# Fitting a nanobody to a DUF448 protein

The target was a DUF448 domain-containing protein from an Actinomycetes bacterium. The binding site was mostly helical, with some neighbouring loop residues.

Target sequence: MSERSRTEPVRTCLGCRERSDRNTMLRLVVSGTAGSHVQLSPDPTGARPGRGGWIHPHCLDQAIARRGFGRAFRSGGPFDTSAVESYITALPPQ

The starting binder, a 113-residue nanobody: DVQLQASGGGSVQAGGSLRLSCVASQNINSFSTMGWYRQVPGSQRERVALINKKDTNYAGSVEGRFTISRDNAKNSIYLQMNNLKPEDSAVYYCRASSRGPYWGQGTQVTVSS

Predicted complex (target, then binder):
């Protein structure tokens, strides 16, 4: 029986590219399309189906600036991050 | 305490140019990202441009017309806005990101047709 790599669930942030415990991060999923844009949505519980990407909440702008979503979501974009931005803005200060 | 001071707004005719400046109270290398957002009354702030050490990103509506830049020695970022249109009229906010977001007070840009 192979050991599972999930004993420390670590993910790479799409913004800063650092590996972190996923409980410090926000999962993002593709939730649909609107016009020419691929819609990204927050998945704070981690329960939504589909391919996910992970960011620290404070790294969203960096992920956008570096165009960090395409490989993670197998899409050329462009991406609409407005729902993610709204969610993060509503979070308490950390 | 991070403070961001934005300036350079004003009134111009369509087709004109403006340059916005934002001066940070600390070394801008300490931020993961800086940028400009804009807001018209009744709407959410929308991203205009972002910059970090390596990359820039622009909203599609301004790409090719606006250029974001940074000057580490002056702890500043700039937004050069060319070929301005009436739909660019908004309050423009400087933003810096690290552990959380920091916002400047905004500077009004008004473009008349």
């Amino acid at each position: 029986m192979s050991e599972r790599s999930r004993t420390e669930p670590v993910r790479t942030c799409l913004g800063c590219r650092e590996r972190s415990d996923r409980n410090t991060m926000l999962r993002l999923v593709v939730s649909g399309t609107a016009g020419s844009h691929v819609q990204l949505s927050p998945d704070p519980t981690g329960a939504r189906p589909g391919r996910g990407g992970w960011i620290h909440p404070h790294c969203l702008d960096q992920a956008i600036a570096r165009r960090g979503f395409g490989r993670a979501f197998r899409s050329g974009g462009p991406f609409d991050t407005s729902a993610v931005e709204s969610y993060i803005t509503a979070l308490p200060p950390q | 305490d991070v403070q961001l001071q934005a300036s350079g707004g004003g009134s111009v005719q369509a087709g004109g140019s403006l340059r916005l400046s934002c001066v940070a109270s600390q070394n801008i290398n300490s931020f993961s990202t800086m940028g400009w957002y804009r807001q018209v009354p009744g709407s959410q702030r929308e991203r205009v441009a972002l910059i970090n050490k390596k990359d820039t990103n622009y909203a599609g509506s301004v790409e090719g017309r606006f250029t974001i830049s940074r000057d580490n020695a002056k702890n500043s970022i700039y937004l050069q806005m060319n070929n301005l249109k009436p739909e660019d009229s908004a309050v423009y906010y400087c933003r810096a990101s690290s552990r959380g977001p920091y916002w400047g007070q905004g500077t009004q840009v008004t473009v008349s047709s």

All structures and binding effects described here were predicted by computer rather than measured in a lab. Numbering runs sequentially along each chain and follows no antibody scheme.

At the start, the target's Asp61 formed a salt bridge with the binder's Arg95, accepted hydrogen bonds from its Tyr37 and Ser97, and lay against its Thr33 and Leu50. Nearby, the binder's Arg47, Leu50 and Asn57 gathered around target Ile64. Each mutant was built on the running best, initially this design.

## 1. Thr33Ser/Ser98Tyr

The Thr33Ser/Ser98Tyr mutant was predicted to engage the target less strongly than the starting design did. In CDR1, Thr33 had rested against target Asp61 and hydrogen-bonded to the backbone of target Gln62, while Ser98 in CDR3 only grazed target His58. The mutant had no reliable pose, so neither the lost methyl group nor the added ring could be singled out.

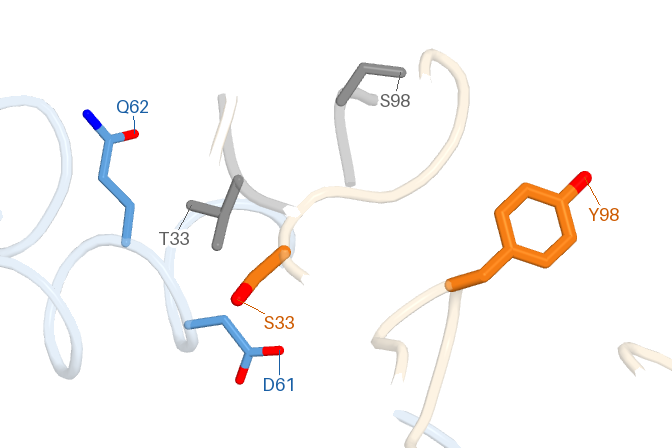
Thr33Ser/Ser98Tyr beside target Asp61 and Gln62, with old side chains gray, new ones orange and target residues blue. Each close-up shows one of several predicted models, with close polar atoms joined by dashes; the discussion ignores those that don't recur across predictions.

## 2. Asp55Glu/Arg95Asp

Against the running best, the modelled binding of Asp55Glu/Arg95Asp was judged worse. Asp55 in CDR2 had leaned on target Arg66, and Arg95 in CDR3 had paired with target Asp61. No dependable complex emerged, but replacing that pair with two negative charges was a plausible cause.

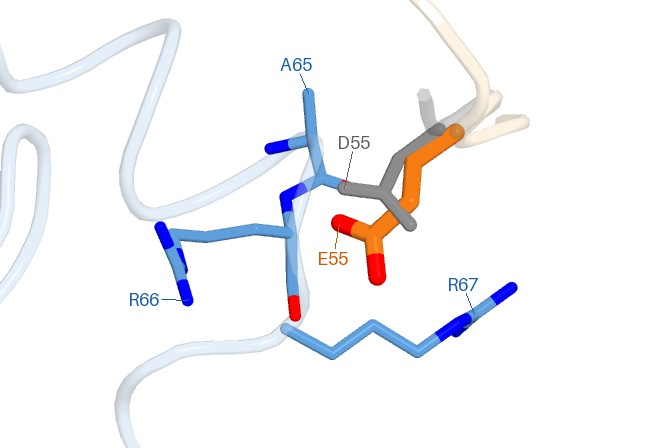
Asp55Glu laid onto the earlier pose, near target Ala65, Arg66 and Arg67.

## 3. Leu50Phe/Ser98Val

With Leu50Phe/Ser98Val swapped in, the nanobody ended up a weaker predicted binder. Leu50 in CDR2 had nestled against target Asp61 and Ile64, where a rigid aromatic ring may have fitted poorly. The mutant's placement was uncertain, however, and the new valine could also have contributed.

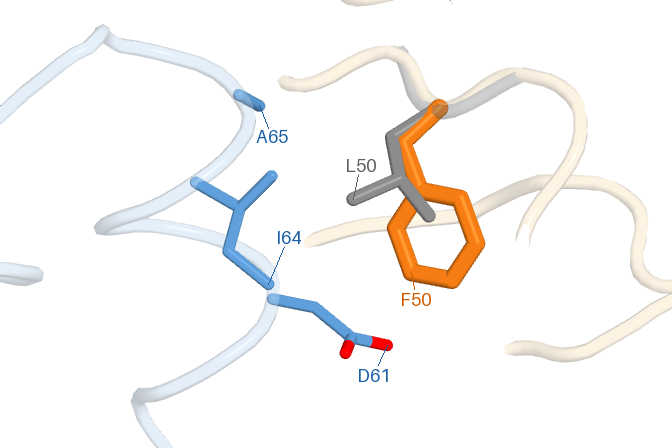
Leu50Phe laid onto the earlier pose, beside target Asp61, Ile64 and Ala65.

## 4. Ser97Tyr/Ser98His

The computed verdict on Ser97Tyr/Ser98His was reduced binding. The binder's small Ser97 had offered a hydroxyl to target Asp61, and tyrosine holds its hydroxyl much farther out. Two adjacent rings may have crowded CDR3, though there was no trustworthy pose to confirm it.

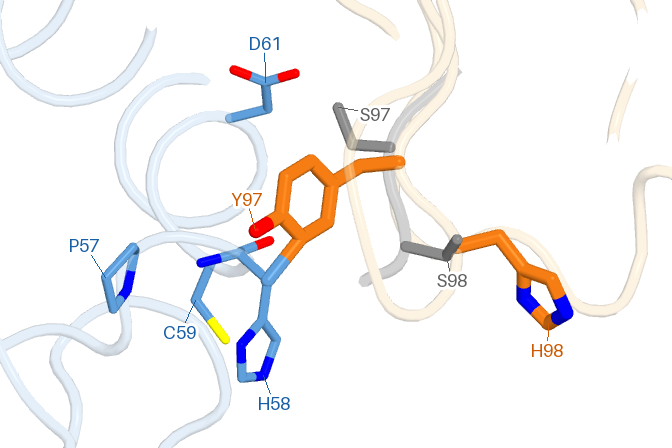
Ser97Tyr/Ser98His with target Pro57, His58, Cys59 and Asp61.

## 5. Thr56His/Asn57Gln

Predicted affinity for Thr56His/Asn57Gln declined from the running best. In CDR2, Thr56 had only brushed target Ala65 and Arg67, whereas Asn57 lay against target Ile64 and Ala65 and hydrogen-bonded to the Ile64 backbone. Glutamine's extra carbon may have spoiled that fit, but the new contacts could not be established.

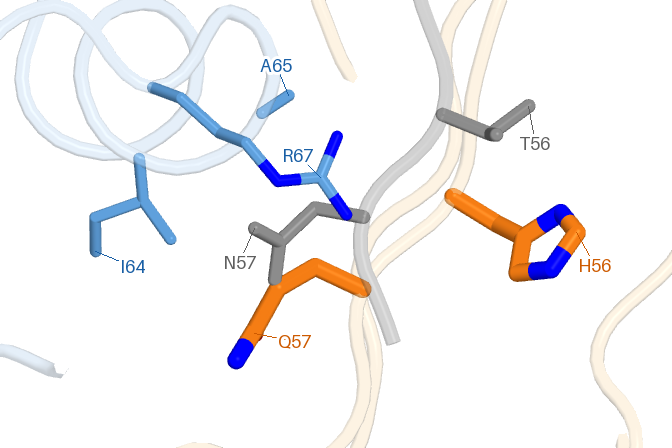
Thr56His/Asn57Gln with target Ile64, Ala65 and Arg67.

## 6. Asp55Gln/Asn57Tyr

The Asp55Gln/Asn57Tyr mutant was expected to hold the target less strongly than the running best did. It removed a negative charge beside target Arg66 and put a large ring where the compact Asn57 had met target Ile64. Either could have hurt, and the mutant found no convincing orientation.

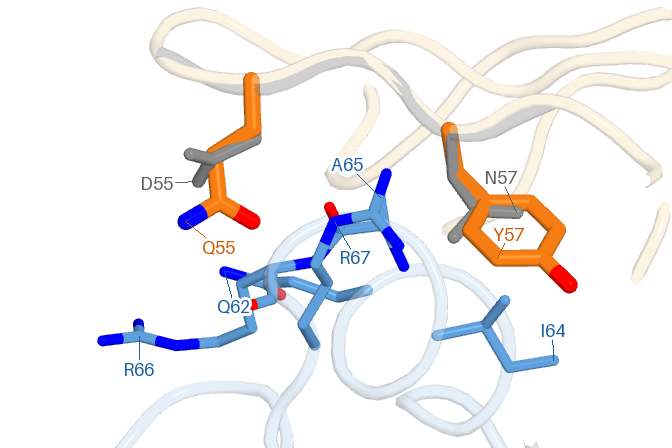
Asp55Gln/Asn57Tyr laid onto the earlier pose, with target Gln62, Ile64, Ala65, Arg66 and Arg67.

## 7. Asn52Thr/Ser98Asp

Compared with the running best, Asn52Thr/Ser98Asp was judged better in predicted binding, and both mutations were kept. In CDR2, Asn52 had skimmed target Gln62 and Ala65, and threonine skimmed only Ala65. The binder's Asp98, like the serine before it, scarcely reached target His58. These faint contacts did not explain the gain.

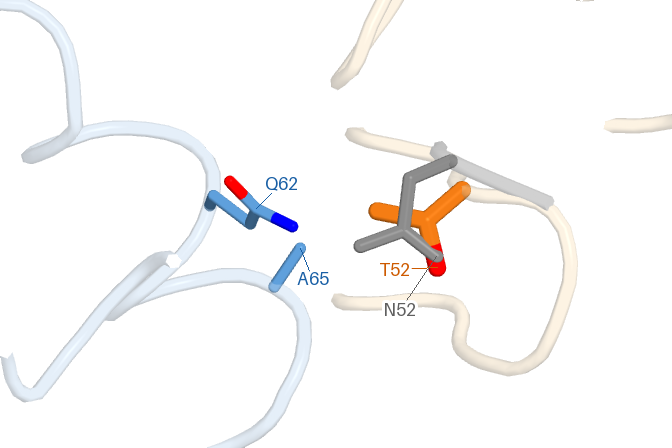
Asn52Thr beside target Gln62 and Ala65.

## 8. Thr56Ile/Asn57Asp

Swapping in Thr56Ile/Asn57Asp gave a weaker predicted binder. In the running best, the backbone of Thr56 hydrogen-bonded to target Arg67, and Asn57 still bonded to the backbone of target Ile64. With no reliable pose for the mutant, the cause stayed unclear.

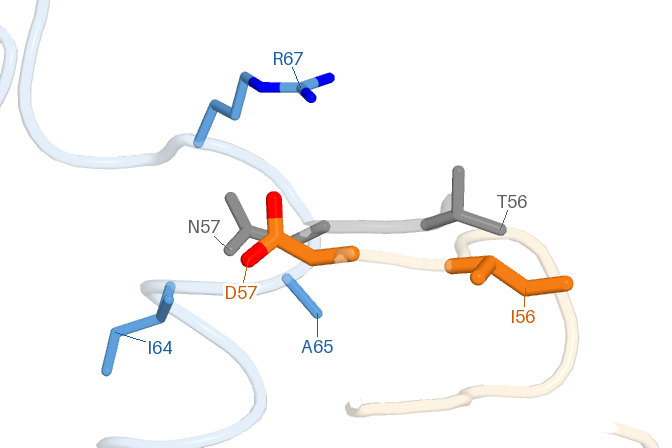
Thr56Ile/Asn57Asp with target Ile64, Ala65 and Arg67.

## 9. Asp55Tyr/Ser97Ile

For Asp55Tyr/Ser97Ile, the modelled verdict was reduced binding. The binder's Asp55 had by now formed a salt bridge with target Arg66, and its Ser97 hydrogen-bonded to target Asp61. Tyrosine lacks the charge and isoleucine the hydroxyl, and both add bulk. Any of this may have mattered, as the mutant's pose was unresolved.

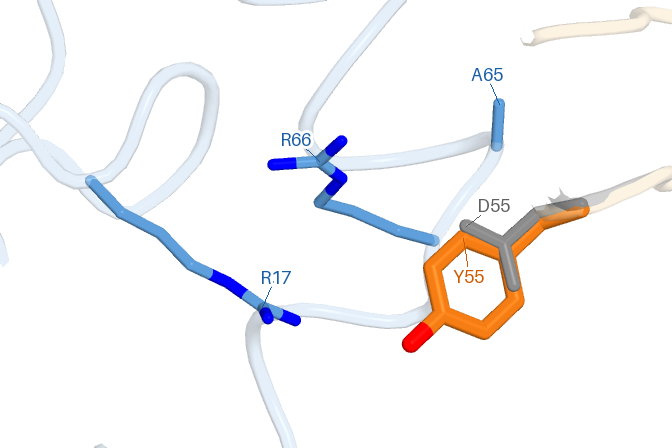
Asp55Tyr laid onto the earlier pose, with target Arg17, Ala65 and Arg66.

## 10. Asn57Asp/Pro101Ile

Computed affinity for Asn57Asp/Pro101Ile improved greatly, making it the running best. The binder's Asp57 stayed against target Ile64, trading the backbone hydrogen bond for a salt bridge with target Arg67. In CDR3, Ile101 settled against target His58, where proline had made no steady contact. Elsewhere, the binder's Tyr37 gained packing against target Asp61, while its Ser97 lost the bond to that residue and its Asp55 stopped packing against target Arg66.

Asn57Asp had also appeared in mutant 8, so the accompanying mutation evidently mattered.

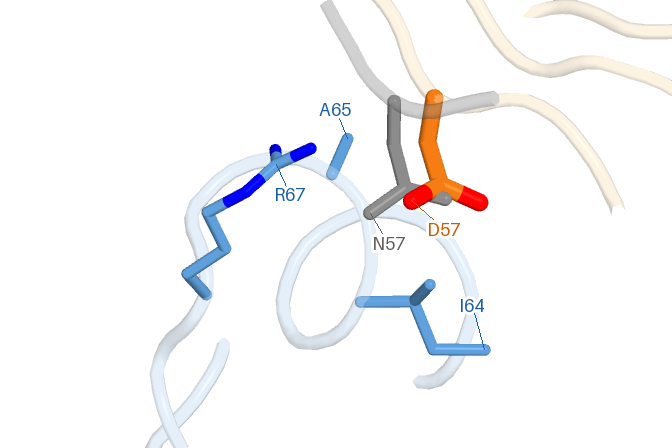
Asn57Asp with target Ile64, Ala65 and Arg67.

## 11. Thr56Arg/Arg99Lys

The Thr56Arg/Arg99Lys mutant was predicted to engage the target about as strongly as the running best did, and was not kept. The binder's Arg56 only grazed target Arg67, as threonine had. In CDR3, Lys99 preserved the positive charge and gained a backbone hydrogen bond to target His58, without evident benefit.

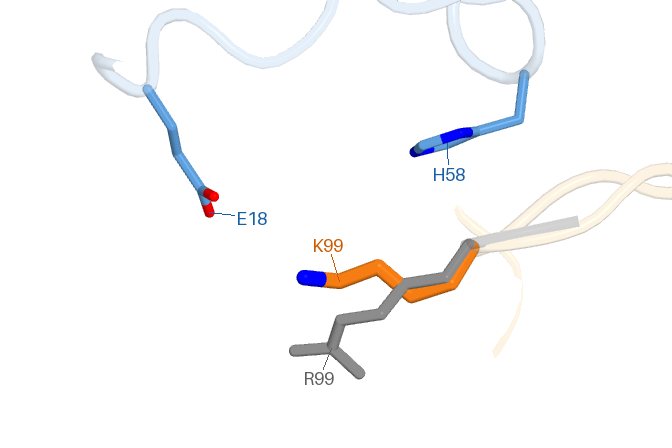
Arg99Lys with target Glu18 and His58.

## 12. Arg95Asp/Asp98Glu

Set against the running best, Arg95Asp/Asp98Glu was judged far worse in computed binding. The binder's Arg95 had been bridging target Asp61 and Glu85, while its Asp98 hardly met target His58. No credible pose remained. As in mutant 2, charge reversal beside an acidic patch was the likelier culprit.

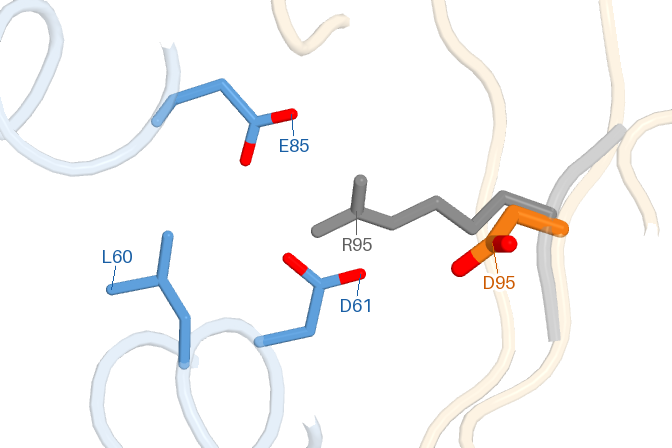
Arg95Asp laid onto the earlier pose, with target Leu60, Asp61 and Glu85.

## 13. Asp57Lys/Gly100His

With Asp57Lys/Gly100His, the nanobody became a far weaker predicted binder. Its Lys57 lay against target Ile64 and Ala65 but brought a positive charge close to target Arg67, probably turning attraction into repulsion. His100 in CDR3 only brushed target His58 and Gln94. New salt bridges from the binder's Arg47 to target Asp61 and Glu85 did not compensate.

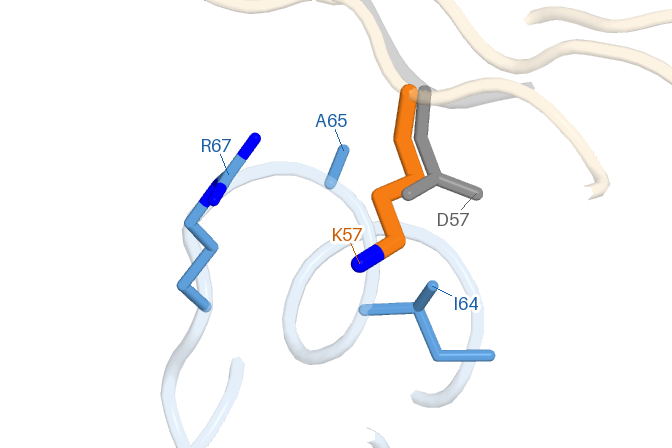
Asp57Lys with target Ile64, Ala65 and Arg67.

## 14. Leu50Trp/Arg95Ser

The predicted verdict on Leu50Trp/Arg95Ser was sharply reduced binding. Serine could not replace arginine's salt bridges to target Asp61 and Glu85, and tryptophan may have been too large for leucine's place against target Asp61 and Ile64. The mutant could not be placed reliably, and the two effects could not be separated.

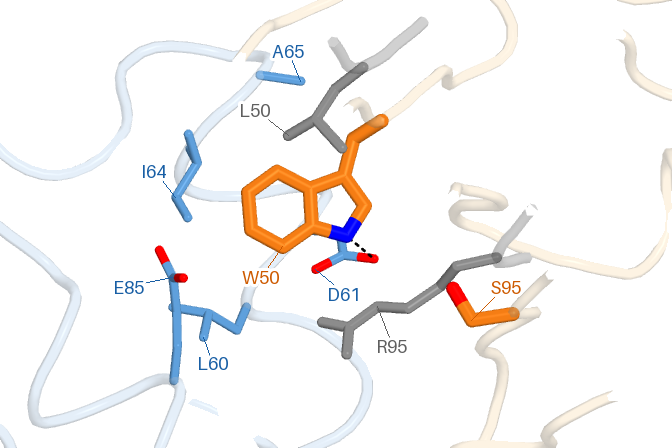
Leu50Trp/Arg95Ser with target Leu60, Asp61, Ile64, Ala65 and Glu85.

## 15. Asp55Phe/Ser97Asp

Modelled affinity for Asp55Phe/Ser97Asp fell far below the running best. The binder's Phe55 covered target Arg66 as well as Ala65, but its Asp97 put a negative charge near target Asp61, a likely source of repulsion. The binder's Tyr37 also lost its packing against that aspartate, and its Arg47 replaced Arg95 in pairing with target Glu85.

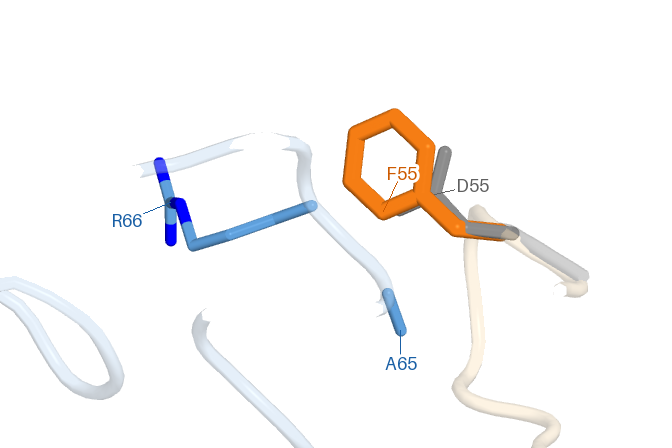
Asp55Phe beside target Ala65 and Arg66.

## 16. Thr33Ala/Thr56Ile

The Thr33Ala/Thr56Ile mutant was predicted to engage the target more strongly than the running best did, and both mutations were kept. The binder's Ala33 gave up threonine's hydrogen bond but sat against target Asp61 and Gln62. Its Ile56 bonded to target Arg67 through the backbone, so any side-chain benefit may have been indirect. The neighbouring Asp55 and Asp57 regained packing against target Arg66 and Ala65, respectively, and target Glu85 switched partners from the binder's Arg95 to Arg47.

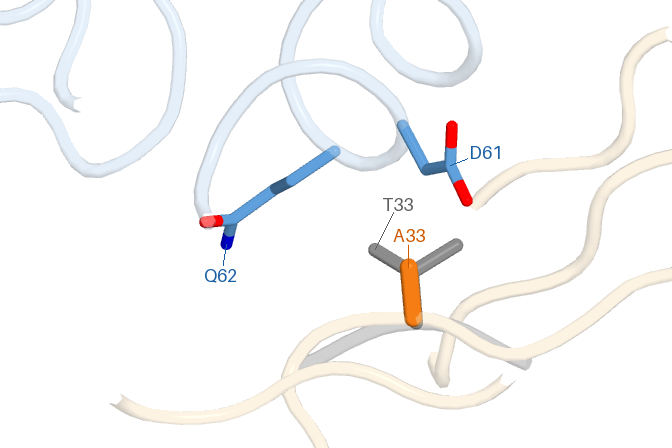
Thr33Ala beside target Asp61 and Gln62.

## The final design

The best design overall was Thr33Ala/Asn52Thr/Thr56Ile/Asn57Asp/Ser98Asp/Pro101Ile, predicted to bind far better than the start, with a confidently modelled interface. It contained both mutations from mutant 8, a reminder that a pair can fare differently in another background.

Final sequence: DVQLQASGGGSVQAGGSLRLSCVASQNINSFSAMGWYRQVPGSQRERVALITKKDIDYAGSVEGRFTISRDNAKNSIYLQMNNLKPEDSAVYYCRASDRGIYWGQGTQVTVSS

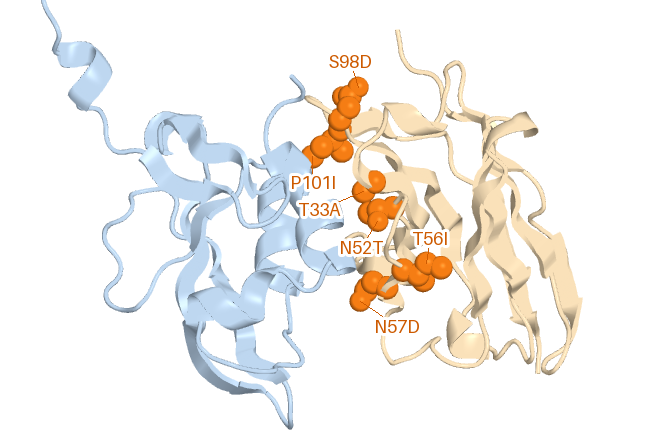
The final complex, with the target pale blue, the binder pale orange and side chains changed from the start as orange spheres.

## What this target wants

The predictions favored a binder that surrounded target Asp61, with a positive Arg95, a hydrogen-bonding Tyr37, a small residue at 33 and an aliphatic Leu50 that also met target Ile64. Around this core, the binder's short, acidic Asp57 paired with target Arg67, its Arg47 with target Glu85, and its hydrophobic Ile101 lay against target His58. Hydrogen bonds involving backbone atoms tied binder positions 97 and 98 to target His58, and 56 to target Arg67.

The predictions disfavored acids at binder positions 95 and 97, lysine or other long side chains at 57, aromatic rings at 50, bulk at 97 and every tested replacement of Asp55. Because mutations always came in pairs, these single-position preferences remain inferences.